Side-chain edits in a nanobody against antibiotic biosynthesis monooxygenase

A strand phenylalanine stood out at the modelled binding site on antibiotic biosynthesis monooxygenase from Phaeobacter italicus, lying beside a helical surface rich in glutamates. The binder was a nanobody (VHH) of 114 residues. All structures and effects on binding described here came from computational prediction, not from experiment.

Target sequence: MWCKTNSEPQRESTVQEAIIVTIKPIRETREALISMLKGMIRKTQDFPGCLTARFLDSQDRKELVIFQVWDSSEALEAYLTWRAERGDFMQINDYIEEEQVFRTYSVLV

Starting nanobody: QVQLVESGGGLVQAGGSLRLSCAASGSTNNILRAGWYRQAPGKQRELVAAIAISGRINYADSVKGRFTLSRDNAKNTVYLQMNSLKPEDTAVYYCNVLSPSNYWGQGTQVTVSS

Residues are numbered sequentially along each chain, not by an antibody scheme. That phenylalanine was target F102, initially met by binder N30 and L32 from CDR1 and P100 from CDR3. Binder R33 hydrogen-bonded to target T81, while CDR2 lay against target E74, E77 and T104. Every edit was made in the nanobody, and each mutant was compared with the parent sequence, meaning the best design up to that point.

1. P100T binding outlook: likely neutral. The CDR3 proline had rested against target F89 and F102, and threonine kept only F89. As the nanobody repositioned, binder N30 gained a hydrogen bond to target E99 and binder L98 reached target T81, perhaps offsetting the loss. The parent sequence was unchanged.

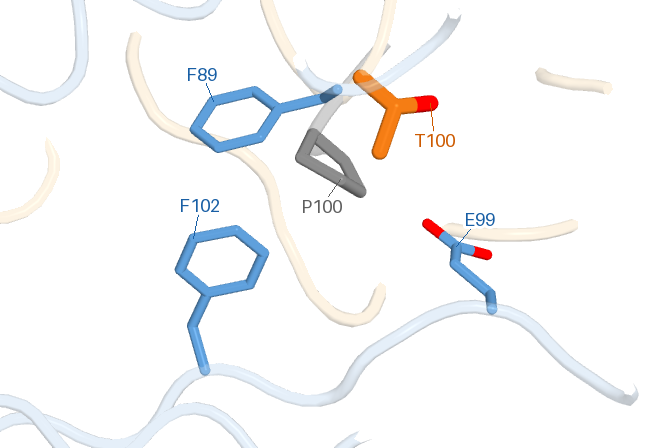
P100T, with the old side chain in gray, the new one in orange and target F89, E99 and F102 in blue. Only one of the repeated predictions is pictured each time, with dashes for its possible hydrogen bonds; the text counts only contacts that most of the models share.

2. P100Y was expected to leave binding about as it was. Tyrosine also kept target F89 and gave up F102, but it extended to target E99 and Q100, hydrogen-bonding to the backbone of the latter. The nanobody moved, again bringing its L98 against target T81. The added contacts brought no clear predicted benefit, and proline stayed.

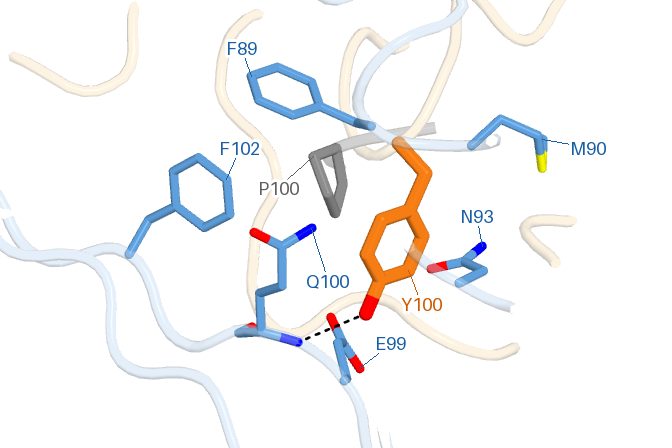
P100Y with target F89, M90, N93, E99, Q100 and F102.

3. Bottom line on R33Y+R56N: poorer predicted binding. In the parent sequence, R33 in CDR1 hydrogen-bonded to target T81 and R56 in CDR2 lay against target E74. The mutant could not be placed reliably on the target. Removing two positive charges near an acidic helix was a plausible cause, but neither edit could be blamed individually. Both were dropped.

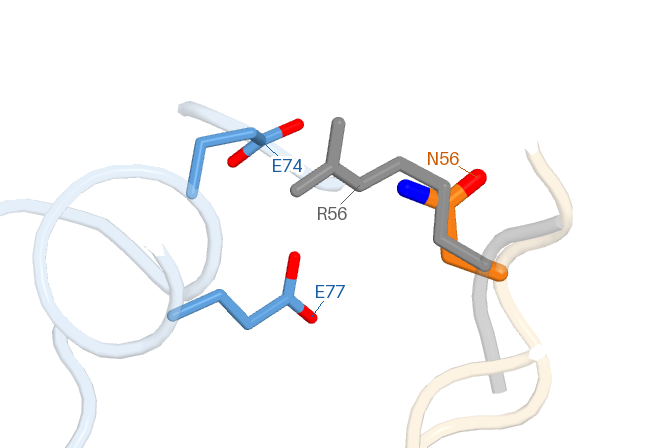
R56N, overlaid on the parent's pose, with target E74 and E77.

4. L32K binding outlook: likely negative. This CDR1 leucine had nestled against target L80 and F102, whereas the lysine mutant yielded no dependable binding arrangement. A charged amine is costly to remove from water, and these nonpolar neighbours presumably offered no compensation. Leucine was retained.

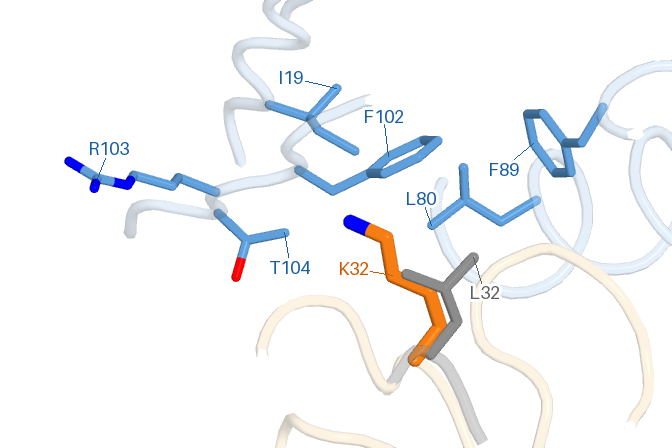
L32K, overlaid on the parent's pose, with target I19, L80, F89, F102, R103 and T104.

5. S27R+R33E was expected to weaken binding. Within CDR1, S27 had only grazed target E99, while R33 supplied the hydrogen bond to target T81. The mutant's placement was too uncertain to read new contacts from it. Glutamate at binder position 33 might have been repelled by the acidic helix, although the arginine at 27 could also have contributed. Neither was kept.

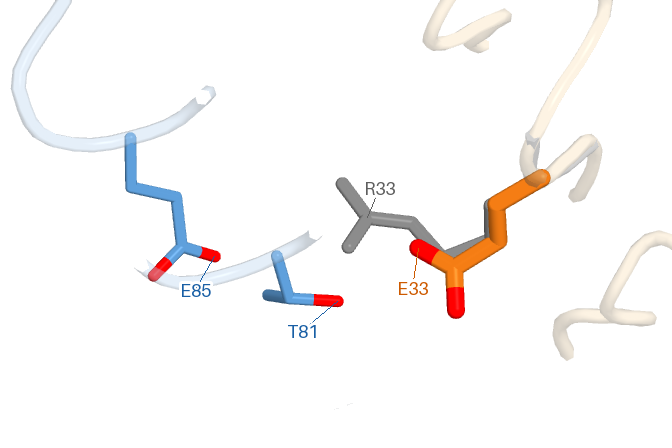
R33E, overlaid on the parent's pose, with target T81 and E85.

6. Bottom line on L98R: poorer predicted binding. The CDR3 leucine had covered the small nonpolar side chain of target A84, and with arginine no trustworthy complex emerged. Despite the glutamates along this helix, the patch around that alanine apparently suited a hydrophobic partner better than a positive charge. The edit was discarded.

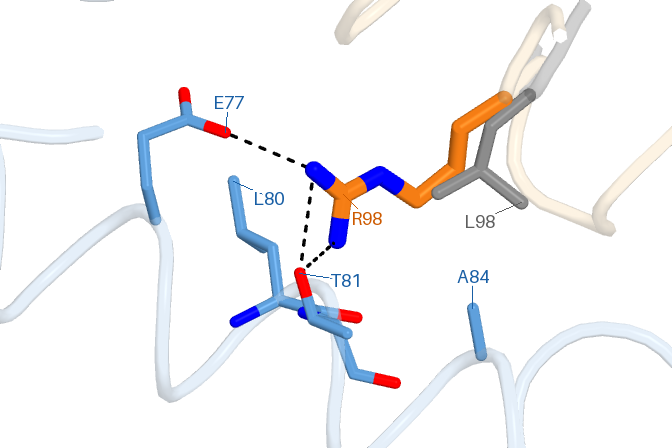
L98R with target E77, L80, T81 and A84.

7. N30S binding outlook: likely positive. The CDR1 asparagine had hydrogen-bonded to the backbones of target Q100 and F102. Serine lost the Q100 bond but kept both the bond and the packing at F102. The nanobody resettled, with binder I53 replacing A52 against target E77 and bonding to it through its own backbone. The shorter side chain may have allowed a better overall seating. N30S entered the parent sequence.

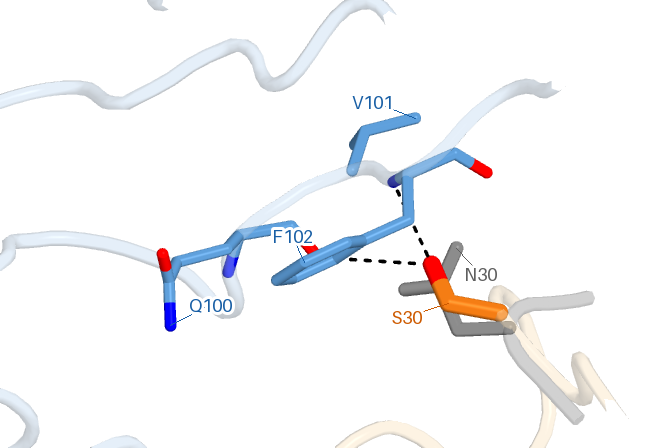
N30S with target Q100, V101 and F102.

8. S54T was expected to improve binding. By now this CDR2 serine only brushed target S73, whereas threonine sat against it and hydrogen-bonded to target E77. In the adjusted complex, binder L32 reached target F89, I53 moved from target E77 to F102, and A52 returned to E77, while binder R33 lost a salt bridge to that glutamate. Threonine's extra methyl group probably filled space while helping to orient the hydroxyl. The edit was carried forward.

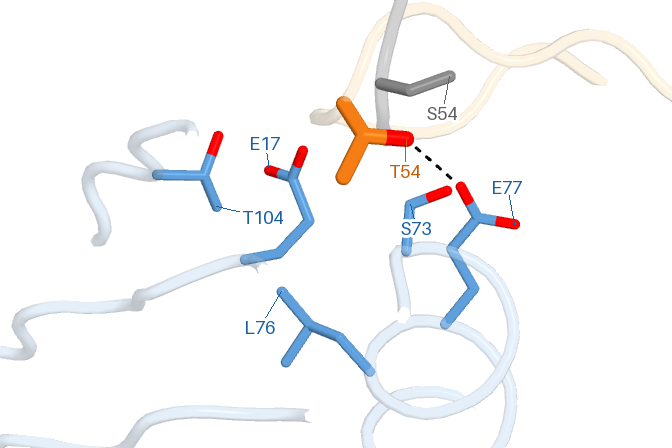
S54T with target E17, S73, L76, E77 and T104.

9. Bottom line on I53T: much poorer predicted binding. Isoleucine in CDR2 had spanned target F102 and T104, but the smaller, more polar threonine reached only T104. Binder T54 and R56 also lost interactions with target E77, and binder L32 traded target F89 for L80. Hydrophobic bulk against the strand thus seemed to support the rest of CDR2. Isoleucine remained.

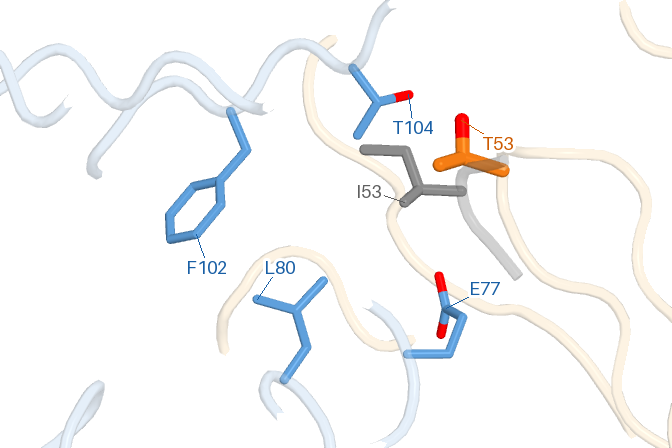
I53T with target E77, L80, F102 and T104.

10. P100V binding outlook: likely positive. Proline had been touching target F89, E99 and F102, while valine settled against F89 and M90. With the accompanying movement, binder S27 met target E99, and the backbones of binder T28 and N29 hydrogen-bonded to it. Binder S30 lost its bond to target F102, and R33 its bond to target T81. A compact nonpolar side chain plausibly suited the phenylalanine and methionine better than hydroxyl-bearing threonine or tyrosine, though those were tried in an earlier parent sequence. Valine was adopted.

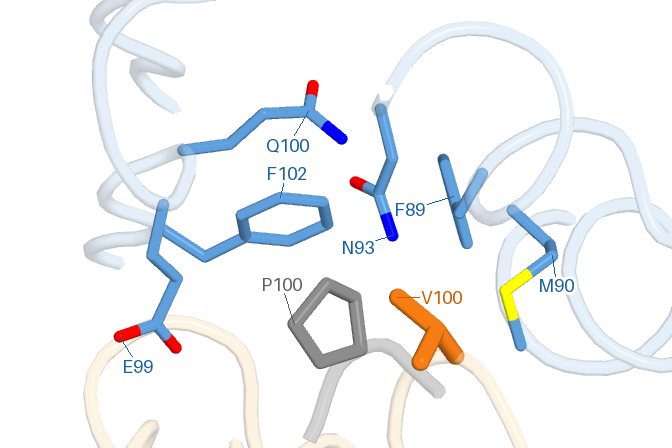
P100V with target F89, M90, N93, E99, Q100 and F102.

11. T54S was expected to weaken binding greatly. Serine preserved the hydrogen bond to target E77 but lost threonine's close fit against target E17, S73 and E77. Backbone hydrogen bonds from binder N29 to target F102 and from binder I53 to target T104 also disappeared, as did the packing of binder R56 against E77. This reversal suggested that the hydroxyl alone was insufficient and that the methyl group helped seat the loop. Threonine stayed.

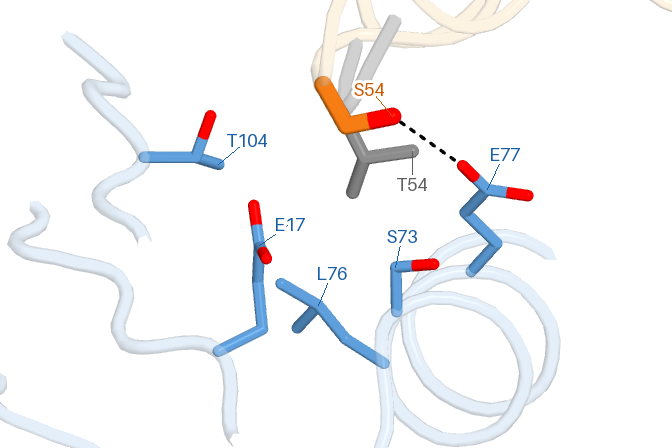
T54S with target E17, S73, L76, E77 and T104.

12. Bottom line on S99T: poorer predicted binding. Serine and threonine at this CDR3 position both made only marginal contact with target A84, so the local contacts did not explain the result. The losses lay in CDR1, where the backbones of T28 and S30 released target E99 and N29 left target V101. Branching may have altered the loops indirectly. Serine was kept.

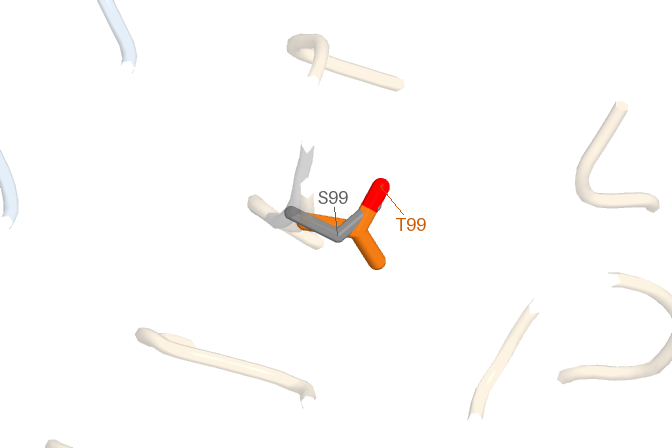
S99T, with no target residue close enough to be drawn.

13. R33P binding outlook: likely strongly negative. Arginine was by then scarcely in contact with target T81, yet the proline mutant had no credible docked position. So faint a contact hardly accounted for the loss. Proline restricts the backbone and lacks an amide hydrogen, so it may have distorted CDR1; it also removed the positive charge, as the earlier edits here had. Arginine was retained.

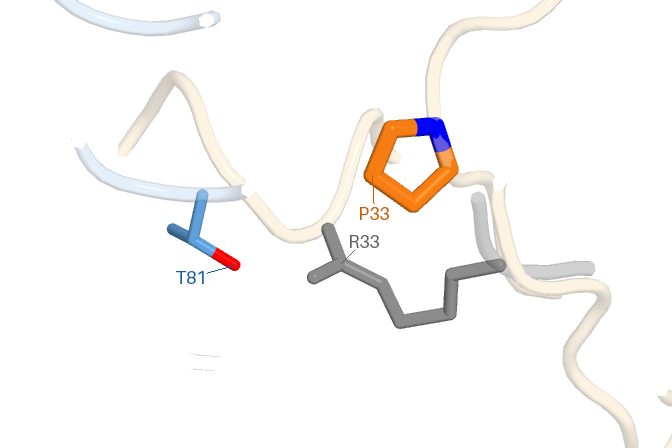
R33P with target T81.

14. T28D+A52I was expected to weaken binding. In CDR1, aspartate lost the backbone hydrogen bond to target E99, and neighbouring S27 and N29 lost contacts with target E99, V101 and F102. In CDR2, isoleucine added target S73 to alanine's contact with E77. Binder T54 gained interactions with target S73 and T104, and binder R33 regained its bond to target T81. Repulsion between aspartate and target E99 might have outweighed these gains, but the edits were not tested separately. Both were set aside.

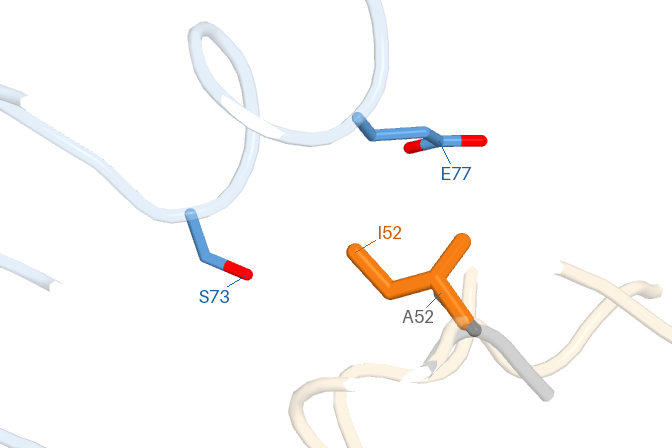
A52I with target S73 and E77.

15. Bottom line on L98F+S101A: improved predicted binding. In CDR3, phenylalanine covered target T81 as well as the A84 that leucine had touched. Serine 101 had skimmed target M90, while alanine had no persistent target contact. Binder R33 recovered its hydrogen bond to target T81, and binder L32 left target F89. A broader nonpolar surface against the helix was a reasonable explanation, although alanine could have helped through loop shape. The pair joined the parent sequence.

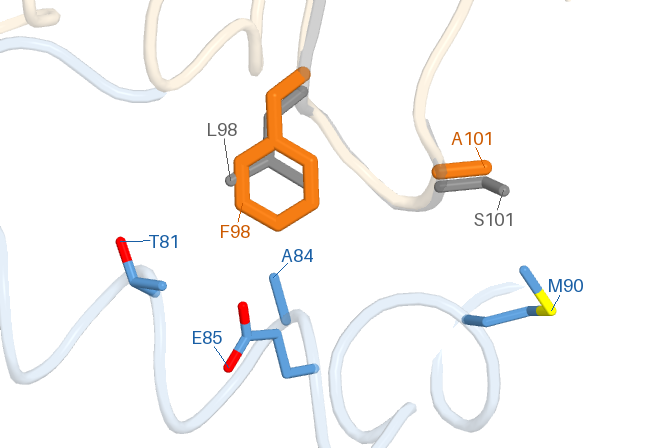
L98F+S101A with target T81, A84, E85 and M90.

16. R56Q binding outlook: likely strongly negative. The CDR2 arginine had stretched along target S73, E74 and E77, forming a salt bridge with E77. Glutamine hydrogen-bonded to S73 and E74 but supplied neither that packing nor the charge pairing. Neutral hydrogen bonds seemed a poor substitute on this acidic surface, consistent with the earlier mutant containing R56N. Arginine stayed.

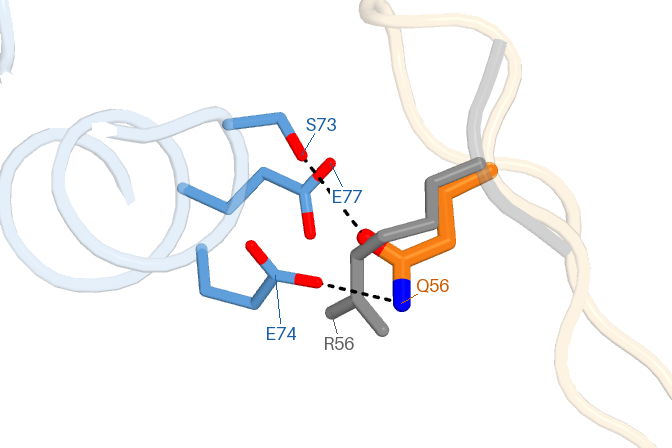
R56Q with target S73, E74 and E77.

The best design overall carried N30S+S54T+L98F+P100V+S101A. It was predicted to bind far better than the starting nanobody, and its interface was modelled with confidence.

Final nanobody: QVQLVESGGGLVQAGGSLRLSCAASGSTNSILRAGWYRQAPGKQRELVAAIAITGRINYADSVKGRFTLSRDNAKNTVYLQMNSLKPEDTAVYYCNVFSVANYWGQGTQVTVSS

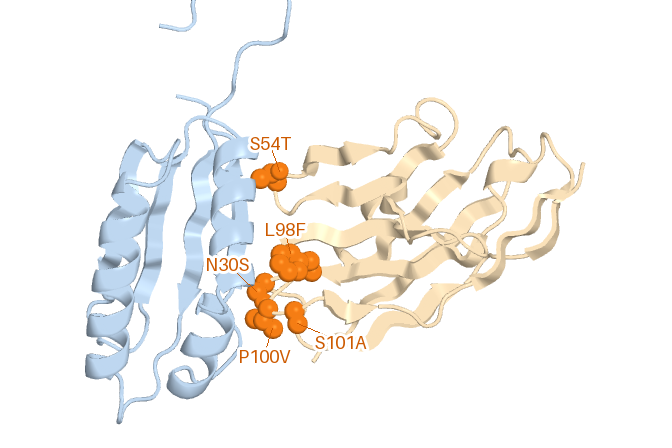
The final complex, with the target in pale blue, the binder in pale orange and side chains that differ from the start as orange spheres.

For this target, the predictions favored hydrophobic side chains over the nonpolar patches: binder L32 against target L80 and F102, I53 against F102 and T104, and V100 against F89 and M90. Binder F98 covered target T81 and A84, though its benefit was seen only together with A101.

Around the acidic helix, they favored a long positive side chain at binder 56 to pair with target E77, and threonine at 54 to combine a hydrogen bond with a close fit. Arginine at binder 33, bonded to target T81, was never bettered. In CDR1 they favored a small serine at 30, in a loop whose backbone bonded to target E99 and F102.

The predictions argued against positive charge at binder 32 or 98, a smaller polar residue at 53, serine at 54, a neutral amide at 56, proline at 33 and threonine at 99. Acidic residues at binder 28 or 33 were also suspect, but appeared only in paired edits.